Scientist: The target is TabA, a bacterial biofilm protein, or possibly one domain of it, and the binder is a nanobody.

Target sequence: MFLSDLTSWRARTPVLPQAVARALAALETRALDTLPPGRYPLDEEGMFLLIQELVTRPLADSRPEAHRDHADIQIVLAGRERFGMAAPDAALAPVDDLLATRDIAFYPTPTREWFVDLQPGQLAIFYPGDLHRPCVAVDAPAPVRKAVVKIHRRLLGL

Starting nanobody: QVQLVESGGGLVQPGGSLRLSCAASGIIFSGYAPGWYRQAPGKQRELVARSFSTDIFMYADSVKGRFTISRDNDKSTVYLQMNSLKPEDTAVYYCNINKIEGGIVSDNGSWGQGTQVTVSS

Where is the site?

Colleague: It centers on the target strand from L50 to V55, flanked by T34 to R39 and by P143 to R145. The nanobody's CDR3 backbone pairs with that strand, CDR2 sits beside target E53 and P143, and the framework reaches target T34 and P36. Numbering is sequential along each chain, not an antibody scheme. All structures and binding outcomes here are model predictions, with nothing measured.

Scientist: What does F57M+M58L in CDR2 do?

Colleague: The model makes it less likely to bind than the start. Binder position 57 only grazes target P143 either way. M58 lies along target P143, V144 and R145, whereas L58 meets E53 and P143, so the shorter side chain may lack reach.

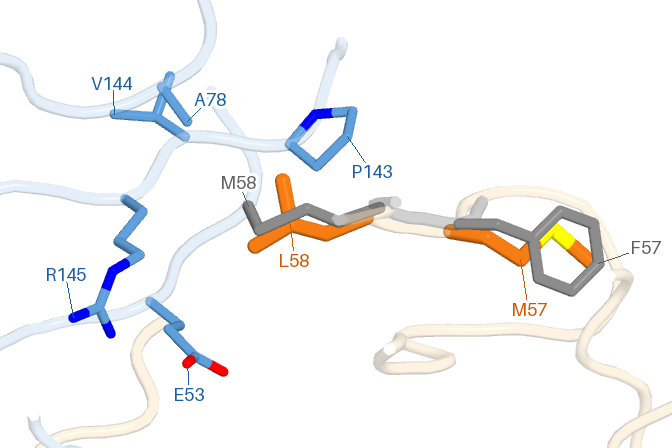
F57M+M58L near target E53 and P143 to R145, with old side chains gray, new ones orange and target residues blue. Each close-up shows one of several predicted models, with close polar atoms joined by dashes; some don't hold up in repeat predictions, and the text doesn't count them.

Scientist: And G31D+F57T+G102N, spread across the CDRs?

Colleague: That is more likely to bind, by the model, and becomes the best design so far. Binder N102 forms a backbone hydrogen bond with target R57, which the glycine only brushes, and other CDR3 residues gain contacts with target P37 and Q52. Binder D31 and T57 make little or no contact, though no change can be credited alone.

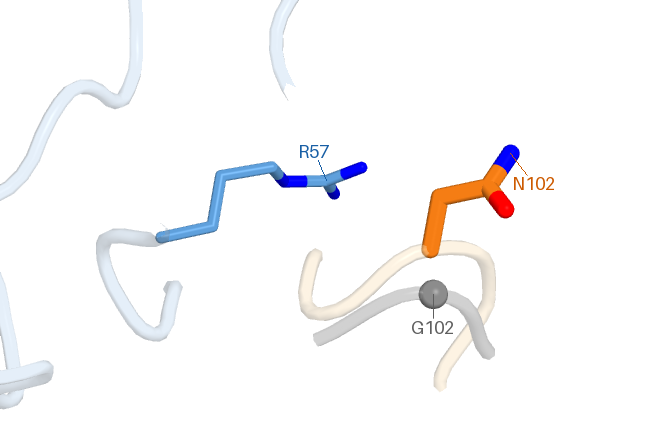
G102N beside target R57.

Scientist: From there, what about F52L+I104G?

Colleague: Predicted binding becomes far less likely. In CDR2, L52 keeps the ring's contacts with target E53, V55 and P143 but loses L54. In CDR3, glycine gives up the isoleucine's hold on target Q52, L54 and C135. Together they probably leave a hydrophobic patch poorly covered.

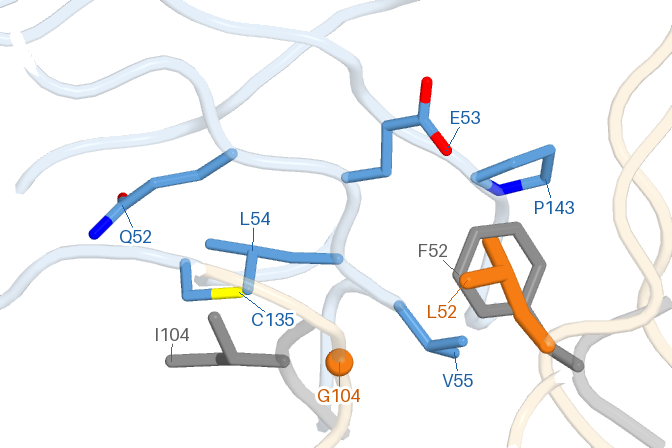
F52L+I104G with target Q52 to V55, C135 and P143.

Scientist: Suppose the pair is F52L+N102E.

Colleague: It is less likely to bind than the best design so far, the model says. Binder E102 adds a salt bridge to target R102, but L52 again misses target L54, and binder G103 loses its backbone bond to target V55. The charge pair apparently cannot offset those losses.

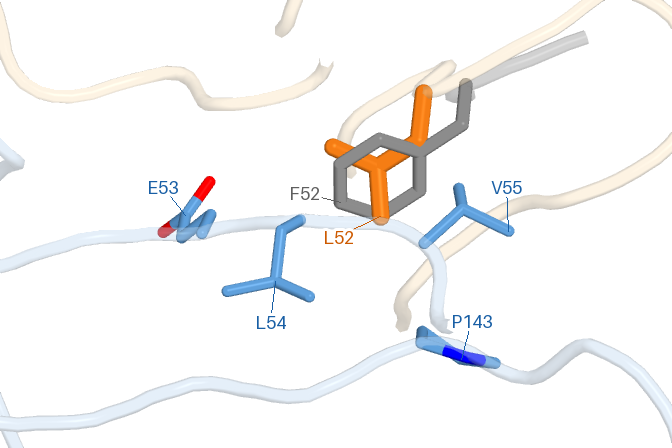
F52L against target E53, L54, V55 and P143.

Scientist: How does D107F+N108D in CDR3 fare?

Colleague: The model rates it more likely to bind, so both changes carry forward. Binder D107 only skims target P37 and G38, while F107 settles against them and reaches L50 and Q52. Binder D108 loses the asparagine's hydrogen bond to the target P37 backbone. The ring plausibly drives the gain, since glycine's lack of a side chain leaves a surface that a flat group can cover.

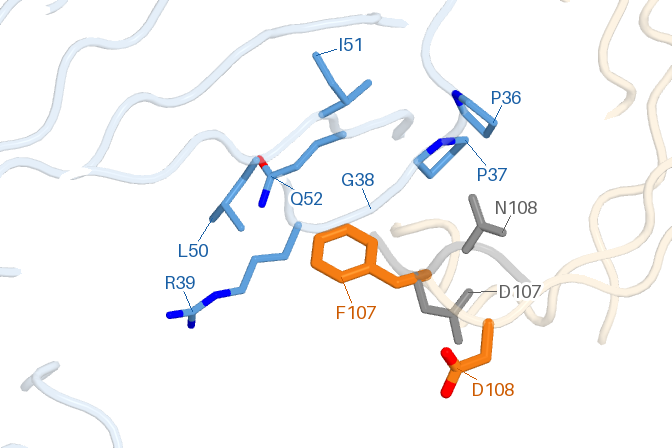
D107F+N108D near target P36 to R39 and L50 to Q52.

Scientist: What happens with R50N+N102D+F107T?

Colleague: It is far less likely to bind, by the model. In CDR2, N50 trades the arginine's salt bridge to target E53 for a hydrogen bond, and binder T107 retains only a light touch on target P37 and G38. Binder D102 makes a backbone bond to target R57, seemingly small compensation.

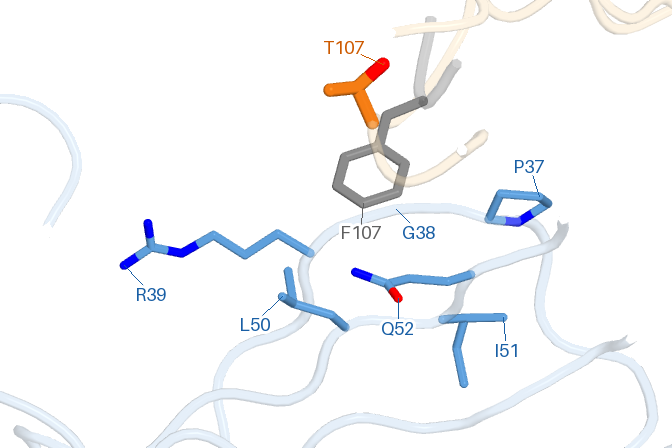
F107T over target P37 to R39 and L50 to Q52.

Scientist: And R50N+G103A?

Colleague: The predicted chance of binding falls sharply, and the model cannot place the nanobody reliably. The design removes the charged partner of target E53 and adds a methyl group where the binder backbone pairs with target V55. That could disturb the pairing, but there are no dependable new contacts to check.

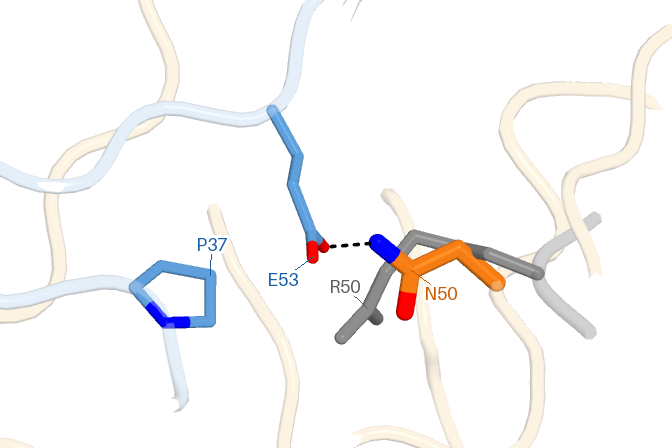
R50N near target P37 and E53.

Scientist: What of N98R+I104M, both in CDR3?

Colleague: This one is more likely to bind, by the model, and is now the best design so far. Binder N98 has no lasting contact, but R98 rests against target P37 and hydrogen-bonds to its backbone. Binder I104 by now only brushes target E53 and L54, while M104 nestles against Q52 and L54. Extra reach may help at both positions.

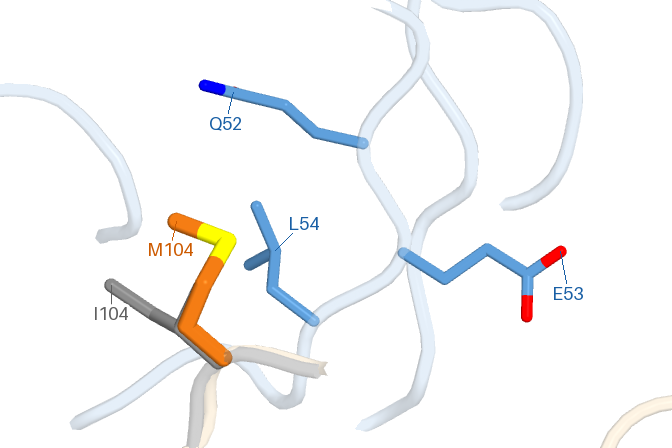
I104M alongside target Q52, E53 and L54.

Scientist: How about I100F+M104I+F107P?

Colleague: The model finds binding less likely. Binder F100 gains a contact with target V55, but I104 returns to its faint touch. Binder P107 just skims target P37 and G38, where the phenylalanine also covers R39, L50 and Q52. The losses seem to outweigh the gain.

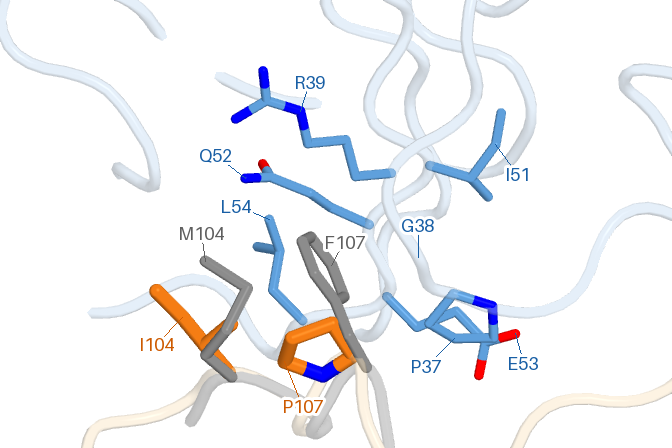
M104I+F107P with target P37 to R39 and I51 to L54.

Scientist: What does S106T+F107M give?

Colleague: A design less likely to bind, by the model. Serine and threonine at binder 106 both graze target P37. Binder M107 keeps target G38, L50 and Q52 but loses P37 and R39, suggesting that a flexible chain covers this patch less well than a ring.

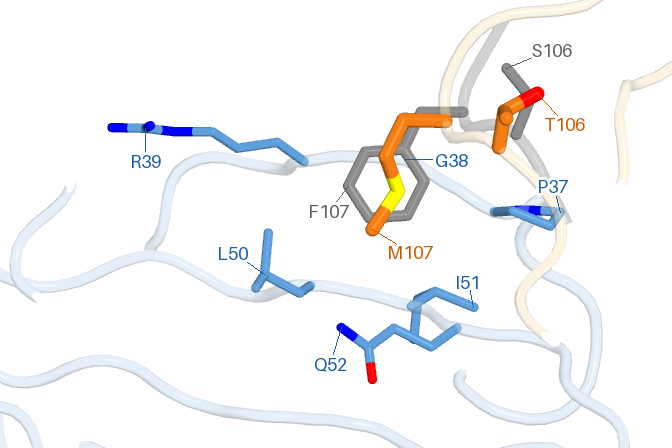
S106T+F107M near target P37 to R39 and L50 to Q52.

Scientist: And F52Y+N102F?

Colleague: By the model, it is about as likely to bind, so neither change is kept. Binder Y52 loses target L54 but holds E53, V55 and P143, and adds a hydrogen bond to E53, which may balance the loss. Binder F102, like the asparagine, has only a glancing contact with target R57.

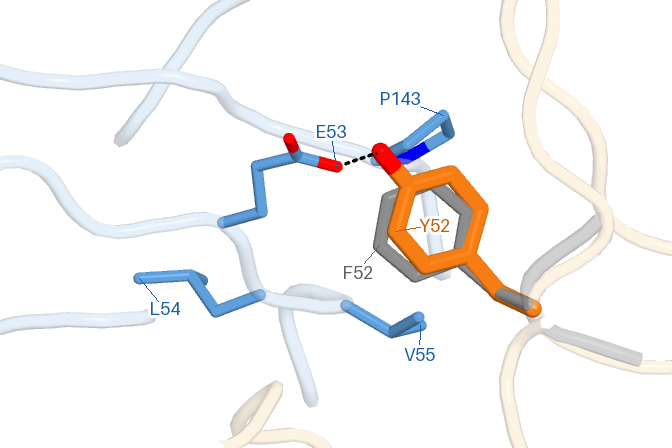
F52Y beside target E53, L54, V55 and P143.

Scientist: What about R50L+T57V+I100L?

Colleague: Binding is predicted to be less likely. Binder L50 still lies against target E53 but cannot form a salt bridge. Binder positions 57 and 100 remain at or beyond the edge of the interface, making the missing charge the likeliest cause.

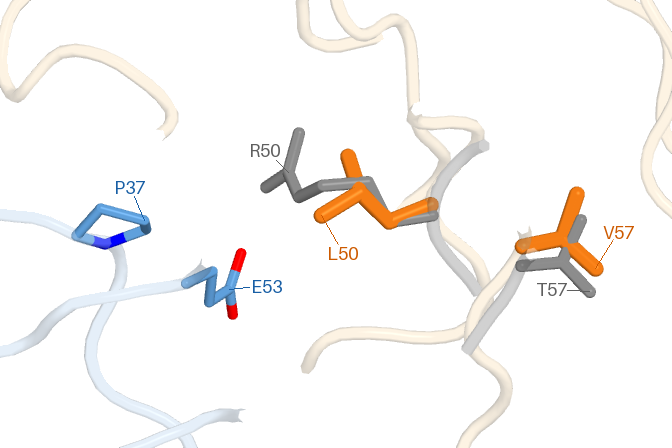
R50L+T57V with target P37 and E53.

Scientist: Then I56R+G103I+V105F?

Colleague: The model judges it far less likely to bind and finds no trustworthy arrangement. Binder I56 normally rests on hydrophobic target V55 and P143, an awkward place for a charge. Binder G103 and V105 pair with the target backbone at V55 and E53, where added bulk might interfere. Any of these could be responsible.

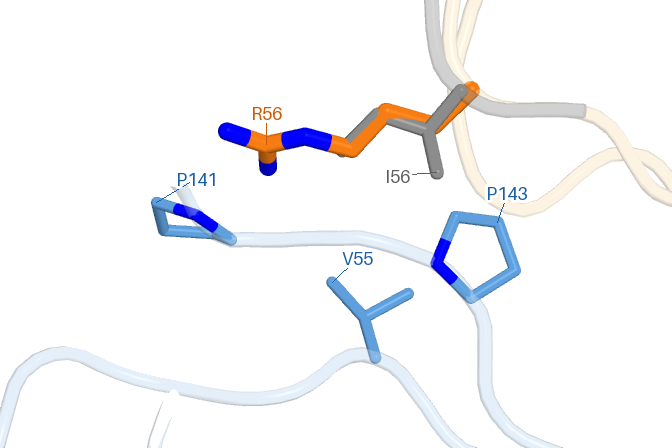
I56R near target V55, P141 and P143.

Scientist: How does E101G+M104L+F107D do?

Colleague: It comes out far less likely to bind in the model. Binder position 101 has no regular contact either way, and L104 preserves methionine's contacts with target Q52 and L54. Binder D107 keeps only target G38, so losing the ring is the leading explanation, though glycine could also loosen the loop.

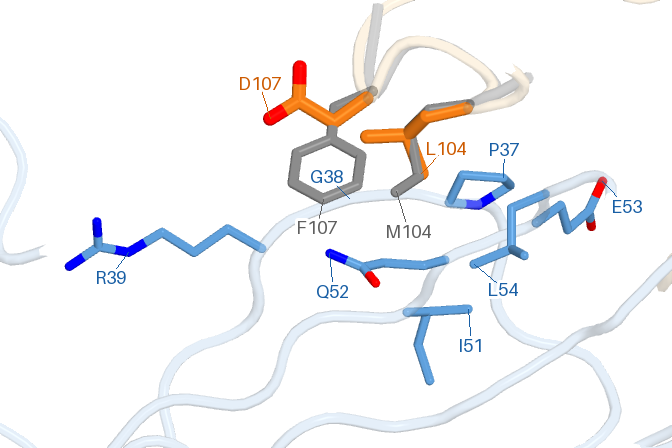
M104L+F107D with target P37 to R39 and I51 to L54.

Scientist: And F52I+I100S+F107L?

Colleague: The modelled likelihood of binding drops steeply. Binder I52 loses target E53 and L54, binder L107 loses target R39, L50 and Q52, and position 100 stays out of contact. Being hydrophobic seems insufficient without the breadth of the rings.

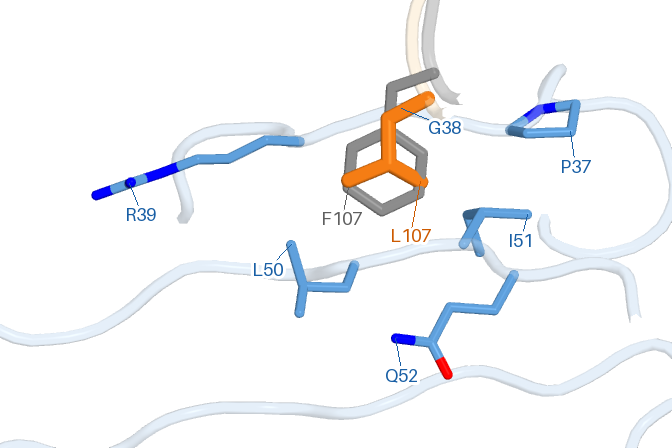
F107L over target P37 to R39 and L50 to Q52.

Scientist: What happens with R50F+I100R?

Colleague: It is far less likely to bind, by the model, which settles on no reliable placement. Binder F50 cannot supply the salt bridge to target E53, and R100 adds charge at a position that had no contact. The lost bridge is a plausible cause, but the effects cannot be separated.

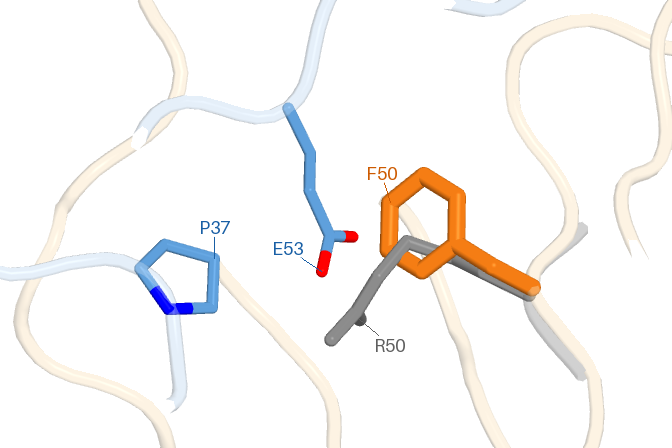
R50F near target P37 and E53, with the variant laid onto the earlier design's pose.

Scientist: Which design is best overall?

Colleague: The one carrying G31D+F57T+N98R+G102N+I104M+D107F+N108D. By the model it is far more likely to bind than the start, and its interface is predicted with confidence.

Its sequence: QVQLVESGGGLVQPGGSLRLSCAASGIIFSDYAPGWYRQAPGKQRELVARSFSTDITMYADSVKGRFTISRDNDKSTVYLQMNSLKPEDTAVYYCNIRKIENGMVSFDGSWGQGTQVTVSS

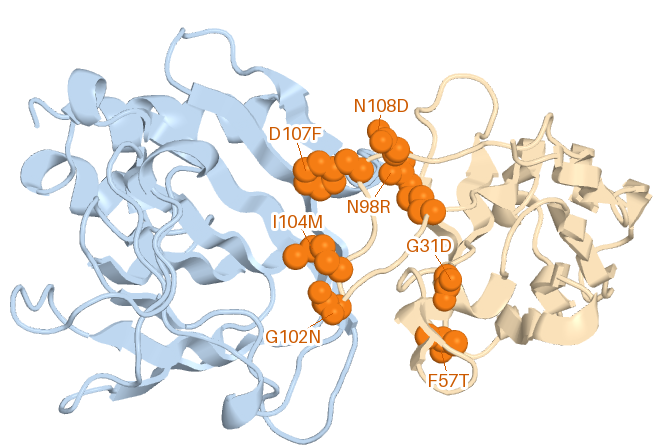
The whole final complex, with the target pale blue, the binder pale orange and side chains that differ from the start as orange spheres.

Scientist: So what does this target want from a binder?

Colleague: The predictions favor CDR3 backbone pairing with target E53 and V55, through binder V105 and G103. Around that, they favor an arginine at binder 50 for target E53, an aromatic ring at binder 52 against target V55 and P143, and phenylalanine at binder 107 across target P37 to R39, L50 and Q52.

They also favor a long arginine at binder 98 reaching target P37, together with methionine at binder 104 against target Q52 and L54. Hydrophobic binder I56 and M58 cover target P143, while framework Q44 and W111 hold target T34 and P36.

The things to avoid are losing the charge at binder 50, replacing either ring with a nonaromatic side chain, and crowding the paired backbone. Since every design combines changes, each preference is an inference, best supported at binder 50, 52 and 107.